# Reshaping a nanobody against a CENP-V/GFA domain protein

Our starting design was a 122-residue nanobody that met its target, a CENP-V/GFA domain-containing protein from Burkholderiales, with all three CDRs. The structures and binding effects you will see were all computed, not measured. Numbering runs sequentially along each chain rather than by an antibody scheme.

Target: MTAAFHGSCHCAAVRFRCELEVQQPTSRCNCSICRKSRFWKTLVAGDRFTLLQGRQALAEYRFGSRRIAHMFCRHCGVKVYGHSGAEAFGQEFYAVNLACLDDVRDEDLAALPLAYEDGRHDDWASAPAVTCIL

Starting nanobody: QVQLVESGGGLVQAGASLRLSCAASGSGVTYRYYIMGWYRQAPGKQRELVAAISEAIRSTNYADSVKGRFTISRDRAKNMVYLQMNSLKPEDTAVYYCNFAIPDPERPRDSWGQGTQVTVSS

Co-folded model of the target and the binder:
């Protein structure tokens, strides 16, 4: 069971739609890019994400293994999503910035399951020791 | 630090079924954003994706050559992934590998099992 939500960067040049499930899992990670982006995300399958507007306004950033494209609005600087094609991990997915959703109540977002990830220490079984800054 | 052990391979006749199992253990198995999959490699060919499953993405992916015949599933409580292979063809003959991947932008973490042989005779 899914519902459609719409999101945008701050200046509205980039717009998208995604489908999220009831109790959609969410996460924050202490890896370098996520810490600097304050990236509260959820992963959705490729057929549950549609870029509606603003492909020309997106700037792509890749680093490390380069298996994930990090997409920012080049005008306002907001990270909108991450993308990985199926060749990278066996499944195409988008990492959606939950802070970019426009048609969801804050209380409903806050009620979603949240996991903290310790990418720095290769400890994906445990939360990092410090989470308040993520 | 995830260890993967495949089982369930063997020799079968065309049209038969097999169920492959992959037991995952180690410090990473409780991470819910991982992707598990089955890949296969026939002699003289490159390793190819067969099926993948992820709880966080809530989706499965299948190679076109196996759609409708193979089903990937998992038992999270047991840290098991299964591949139900129906209507087997000689072209499905390969070593089948279980894969565990954490989609980490800095350091992707792929773990592979040792493989289990599937041979389908005509």
């Amino acid at each position: 069971m899914t519902a459609a939500f719409h999101g945008s960067c701050h200046c509205a040049a980039v717009r998208f739609r995604c489908e999220l499930e009831v109790q959609q899992p969410t996460s924050r990670c202490n890896c370098s890019i996520c810490r600097k982006s304050r990236f509260w995300k959820t992963l959705v399958a490729g057929d549950r994400f549609t870029l509606l507007q603003g492909r020309q306004a997106l700037a792509e950033y890749r680093f490390g293994s380069r298996r994930i494209a990090h997409m920012f609005c080049r005008h306002c600087g907001v990270k909108v999503y991450g993308h990985s094609g199926a060749e990278a991990f066996g499944q195409e997915f988008y990492a959606v910035n939950l802070a970019c959703l426009d048609d969801v109540r804050d209380e409903d977002l806050a009620a979603l399951p949240l996991a903290y990830e310790d990418g720095r220490h290769d400890d994906w079984a445990s939360a990092p020791a410090v989470t308040c800054i993520l | 630090q995830v260890q993967l052990v495949e089982s369930g391979g063997g020799l079968v006749q065309a049209g038969a079924s097999l169920r492959l199992s992959c037991a995952a253990s180690g410090s990473g198995v409780t991470y819910r954003y991982y992707i598990m999959g089955w890949y296969r490699q026939a002699p003289g060919k490159q390793r190819e994706l067969v099926a993948a499953i992820s709880e966080a993405i809530r989706s499965t992916n299948y190679a076109d050559s196996v759609k409708g015949r193979f089903t990937i599933s998992r038992d999270r409580a047991k840290n098991m992934v299964y591949l139900q292979m129906n209507s087997l063809k000689p072209e499905d003959t390969a070593v089948y590998y279980c894969n565990f991947a954490i989609p980490d932008p800095e350091r992707p973490r792929d773990s592979w099992g040792q493989g289990t042989q599937v041979t389908v005779s005509s």

CDR1 reached the target's P25, E117 and W124, while CDR2 lay against its L43, G90, Q91 and F93. CDR3 stretched from a hydrophobic patch around target F63 and I68 to the charged R67 and D122. Each step made swaps in the parent sequence, meaning the best design up to then.

## S54M + I57T

We began in CDR2, where S54 grazed target Q91 and I57 rested on target L43, A45, Q91 and F93. With S54M + I57T swapped in, the nanobody ended up a far weaker predicted binder, with no reliable pose. Threonine may have been too polar for that largely greasy patch, or methionine too bulky, but we could not separate the two.

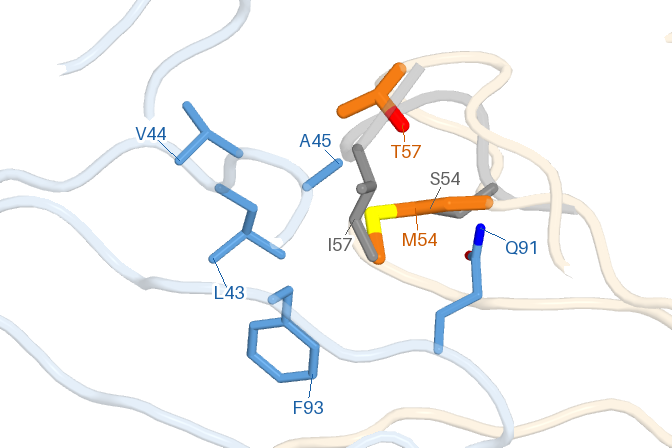
S54M + I57T laid onto the parent's pose near target L43, Q91 and F93, with old side chains gray, new ones orange and target residues blue. Throughout, dashed lines are the polar contacts of just the one model drawn; some don't hold up in repeat predictions, and the text doesn't count them.

## I35V

In CDR1, I35 leaned on target F89. Introduced into the parent sequence, I35V produced no net change in predicted binding. Valine only brushed target F89 and Q91, so a snug fit here seemed optional.

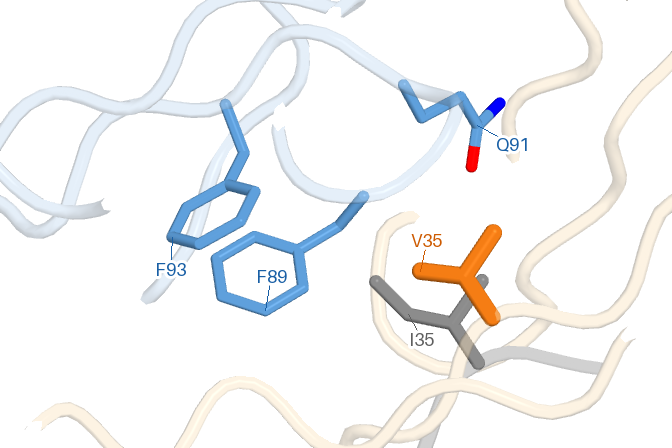
I35V beside target F89, Q91 and F93.

## Y31Q + P105V

Y31 lay against target W124 and hydrogen-bonded to target E117, while CDR3's P105 sat among target I33, F63, I68 and H70. Predicted binding after Y31Q + P105V was essentially unchanged. Glutamine hydrogen-bonded to the backbone of target W124 and touched A125, while valine kept just a faint contact with target I68. The new contacts may have offset the lost ones.

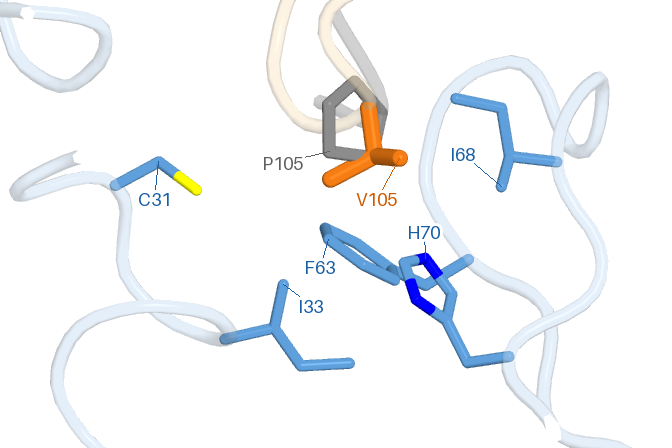
P105V near target I33, F63, I68 and H70.

## Y33F + S59Y

Y33 touched target P25, S27 and E117 and hydrogen-bonded to the T26 backbone. In CDR2, S59's backbone bonded to target Q91. With Y33F + S59Y in place, the modelled target was engaged worse than by the parent sequence.

Phenylalanine lay against target S27, L43 and E117. The new tyrosine reached target A45 and D47 and still touched Q91, but both earlier hydrogen bonds were gone. Their loss may have contributed, though neither swap was tested alone.

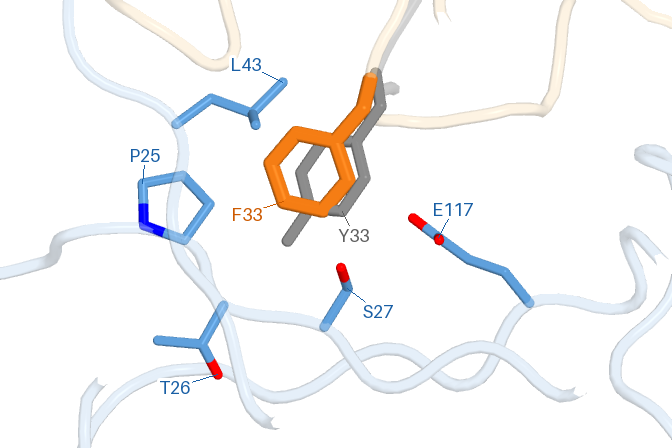
Y33F among target P25, T26, S27, L43 and E117.

## I35A + S54N

Here we returned to I35, on target F89, and S54, at the edge of target Q91. After I35A + S54N, the binder showed a large loss in predicted affinity and no trustworthy pose. Position 54 had now grown in both steps that lost the pose, which suggested limited room there. Still, alanine may simply have trimmed position 35 too far.

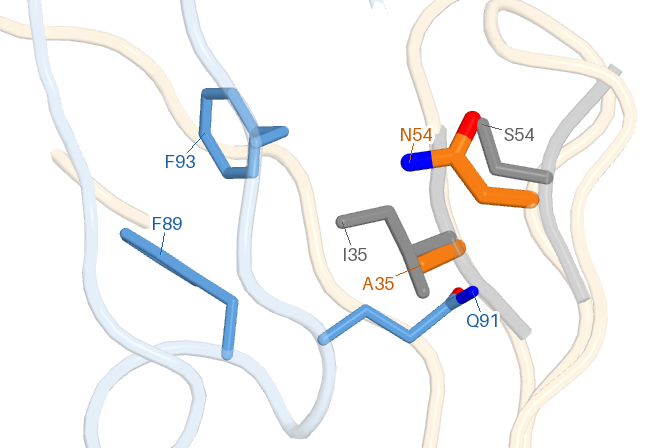
I35A + S54N near target F89, Q91 and F93.

## P103H + R109K

In CDR3, P103 rested on target F89 and F93, and R109 formed a salt bridge with target D122. Swapping in P103H + R109K left a weaker predicted binder. Yet histidine kept those aromatic neighbours and added target L43, and lysine kept the bridge, so the contacts did not explain the loss. Perhaps proline's rigid, nonpolar ring suited the site better.

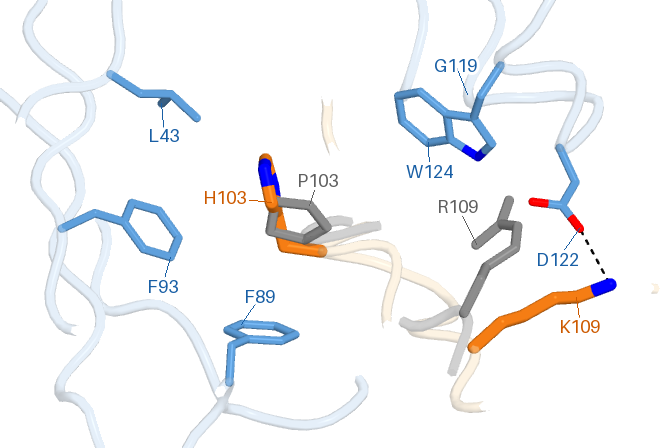
P103H + R109K with target L43, F89, F93 and D122.

## R107M

R107, also in CDR3, hydrogen-bonded to the backbone of target R120. Introduced into the parent sequence, R107M left computed binding about where it was. Methionine found no lasting partner, so that bond probably contributed little.

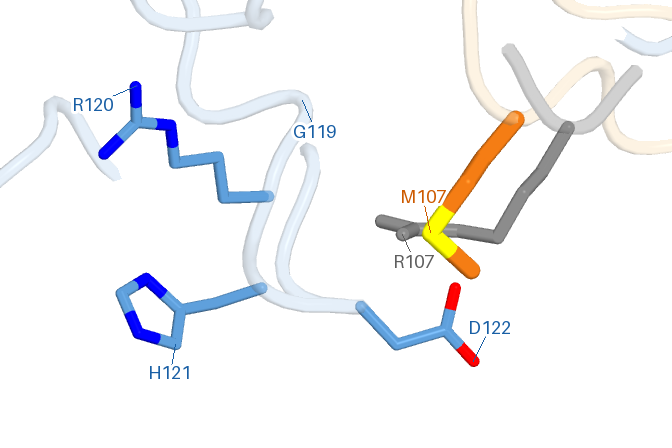
R107M near target G119, R120, H121 and D122.

## A101I

Early in CDR3, A101 only skimmed target F89. Modelled binding after A101I stayed about level. Isoleucine did settle against the ring, but the extra hydrophobic contact apparently bought nothing.

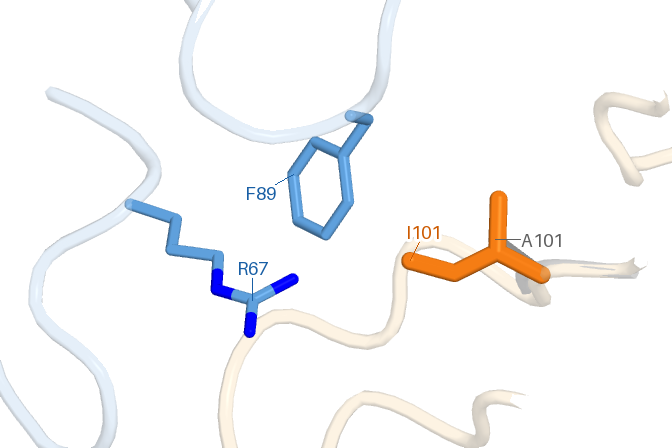
A101I beside target R67 and F89.

## I102M + R109N

CDR3's I102 lay on target W124, and R109 paired with target D122. With I102M + R109N in place, the target was predicted to be engaged about as well as before. Methionine stayed on the tryptophan, asparagine let go, and the loop's prolines shed some packing. Notice that binder R107 took over the bridge to D122, which may have compensated.

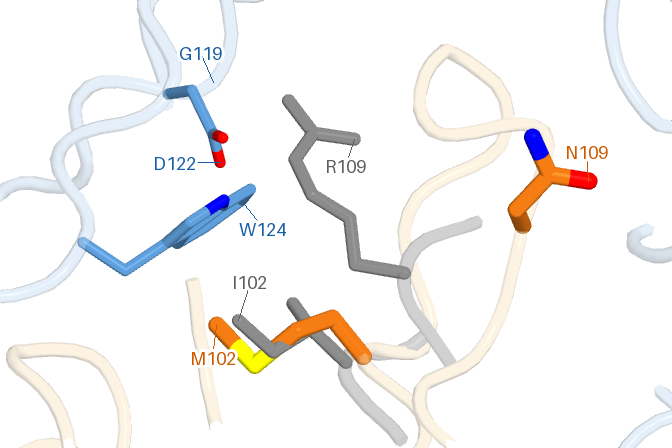
I102M + R109N near target G119, D122 and W124.

## R58G

In CDR2, R58 touched target P25 and formed a salt bridge with target E21. After R58G, the binder showed rough parity with the parent sequence in predicted affinity. Glycine made no stable contact, while neighbouring I57 gained a backbone hydrogen bond to target A45. The salt bridge looked dispensable, as bridges competing with water often are.

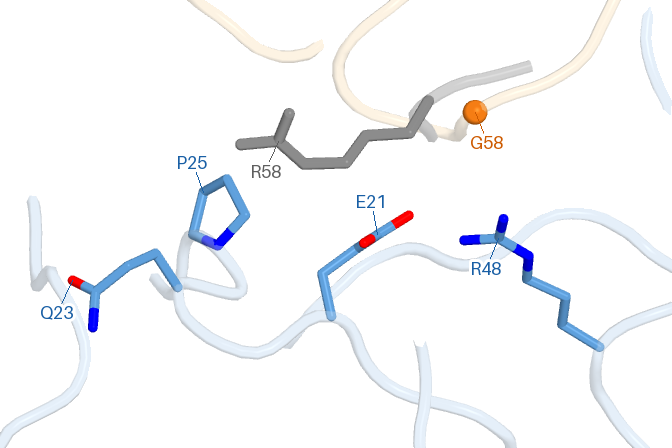
R58G near target E21, Q23, P25 and R48.

## R58A + P105K

These swaps replaced R58, the partner of target E21, and P105, on the patch around target F63 and I68. With R58A + P105K swapped in, the design was expected to bind much like the parent sequence. Alanine held no contact. Lysine left the patch for target W124 and a salt bridge with E117, close to the like-charged K41. Gains and losses plausibly cancelled.

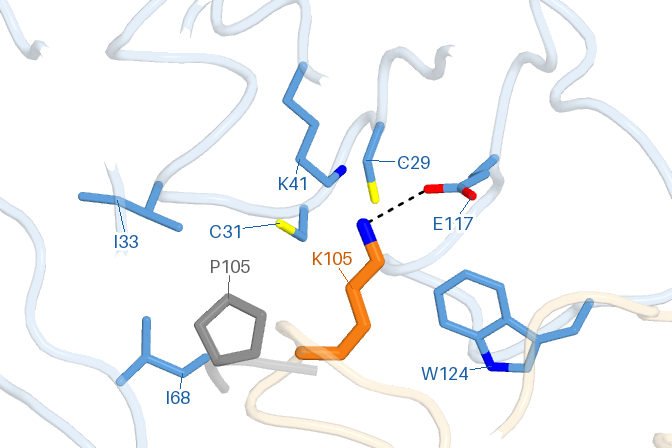
R58A + P105K, shown at position 105 with target I33, K41, I68, E117 and W124.

## P108K

CDR3's P108 sat against target S65, R67 and F89. Introduced into the parent sequence, P108K produced a gain in predicted binding, and it was carried forward.

Lysine touched only target R67, hardly an obvious partner for another positive charge. Elsewhere, though, binder A101 settled on target F89 and binder R107 bridged to target D122. Removing the proline may have let the loop seat itself better.

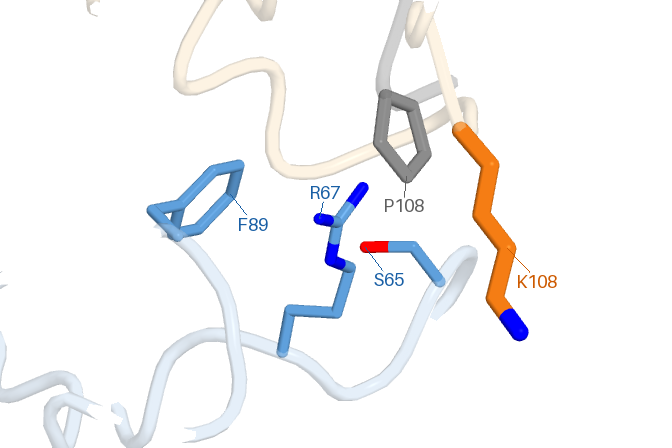
P108K beside target S65, R67 and F89.

## Y34S

CDR1's Y34 had no persistent contact with the target. Predicted binding after Y34S improved, so it joined P108K in the parent sequence.

Serine made no contact either. Next door, however, Y33 gained hydrogen bonds to target T42 and the P25 backbone, while binder I35 and A101 came off target F89. The benefit was probably indirect, through a repositioned CDR1.

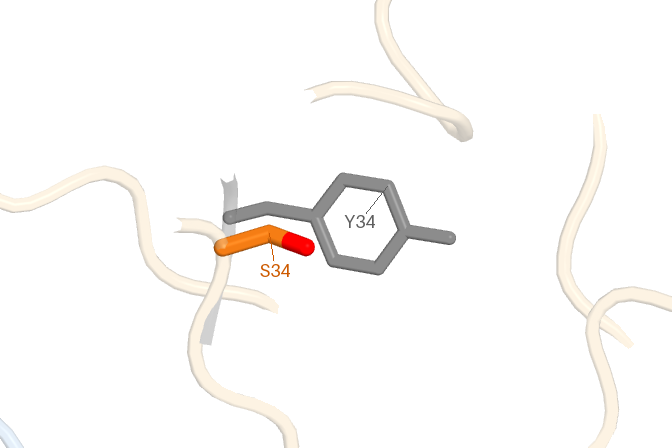
Y34S, with no target residue close enough to draw.

## T60E

In CDR2, T60 lightly touched target Q91. With T60E in place, modelled engagement was about as good as the parent's, and the swap was not kept. Glutamate likewise only grazed Q91, suggesting a peripheral position.

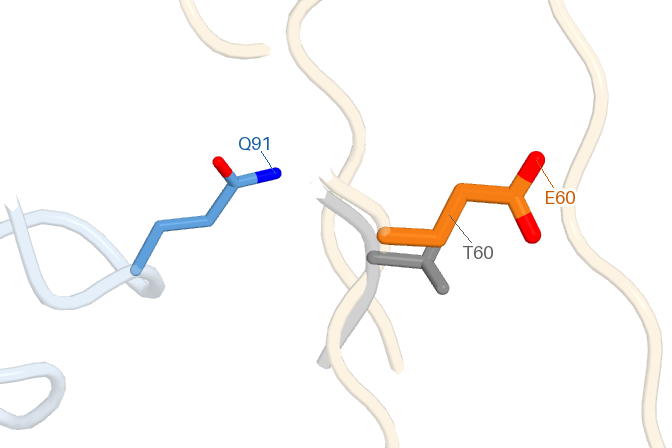
T60E near target Q91.

## Y33E + A52S

Y33 now lay on target P25 and L43, with its hydrogen bonds to P25 and T42. CDR2's A52 touched target G90 and bonded through its backbone to Q91. After Y33E + A52S, the binder showed a gain in predicted affinity, and both swaps were kept.

Glutamate formed a salt bridge with target K41 and still touched L43, although it sat near the like-charged E117. Serine added hydrogen bonds to target Q91 and the G90 backbone, and binder S59 also gained one to Q91. Either the charge pairing or this polar network could have been responsible.

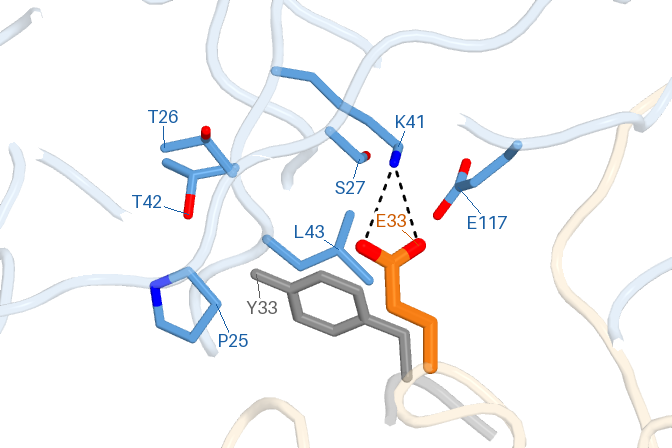
Y33E among target P25, K41, T42, L43 and E117.

## Y33E + Y34S + A52S + P108K

The best design overall carried these four swaps. It was predicted to bind far better than the start, with a confidently modelled interface.

Final nanobody: QVQLVESGGGLVQAGASLRLSCAASGSGVTYRESIMGWYRQAPGKQRELVASISEAIRSTNYADSVKGRFTISRDRAKNMVYLQMNSLKPEDTAVYYCNFAIPDPERKRDSWGQGTQVTVSS

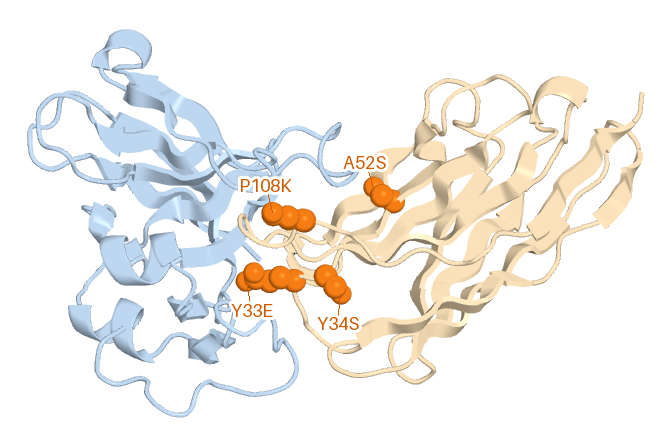
The final complex, with the target pale blue, the binder pale orange and the changed side chains as orange spheres.

## What this target wants from a binder

The predictions favored nonpolar side chains on the target's hydrophobic surface: binder I57 on L43 and F93, P103 on F89 and F93, and I102 on W124. Around target G90 and Q91, they favored small hydrogen-bonding residues, with serines at binder positions 52, 54 and 59. Glutamate at 33, facing target K41, was favored together with S52. An arginine stayed paired with target D122, from either 107 or 109, and binder D110 with target R67.

The swaps that helped on their own, serine at 34 and lysine at 108, seemed to act through their neighbours, as neither held a steady contact in the final model. Positions 58, 60, 101 and 105 appeared permissive.

The predictions argued most strongly against enlarging position 54 while shrinking the isoleucine at 35 or 57. They also disfavored Y33F + S59Y and P103H + R109K, although each of these warnings applied to a pair of swaps rather than to either member alone.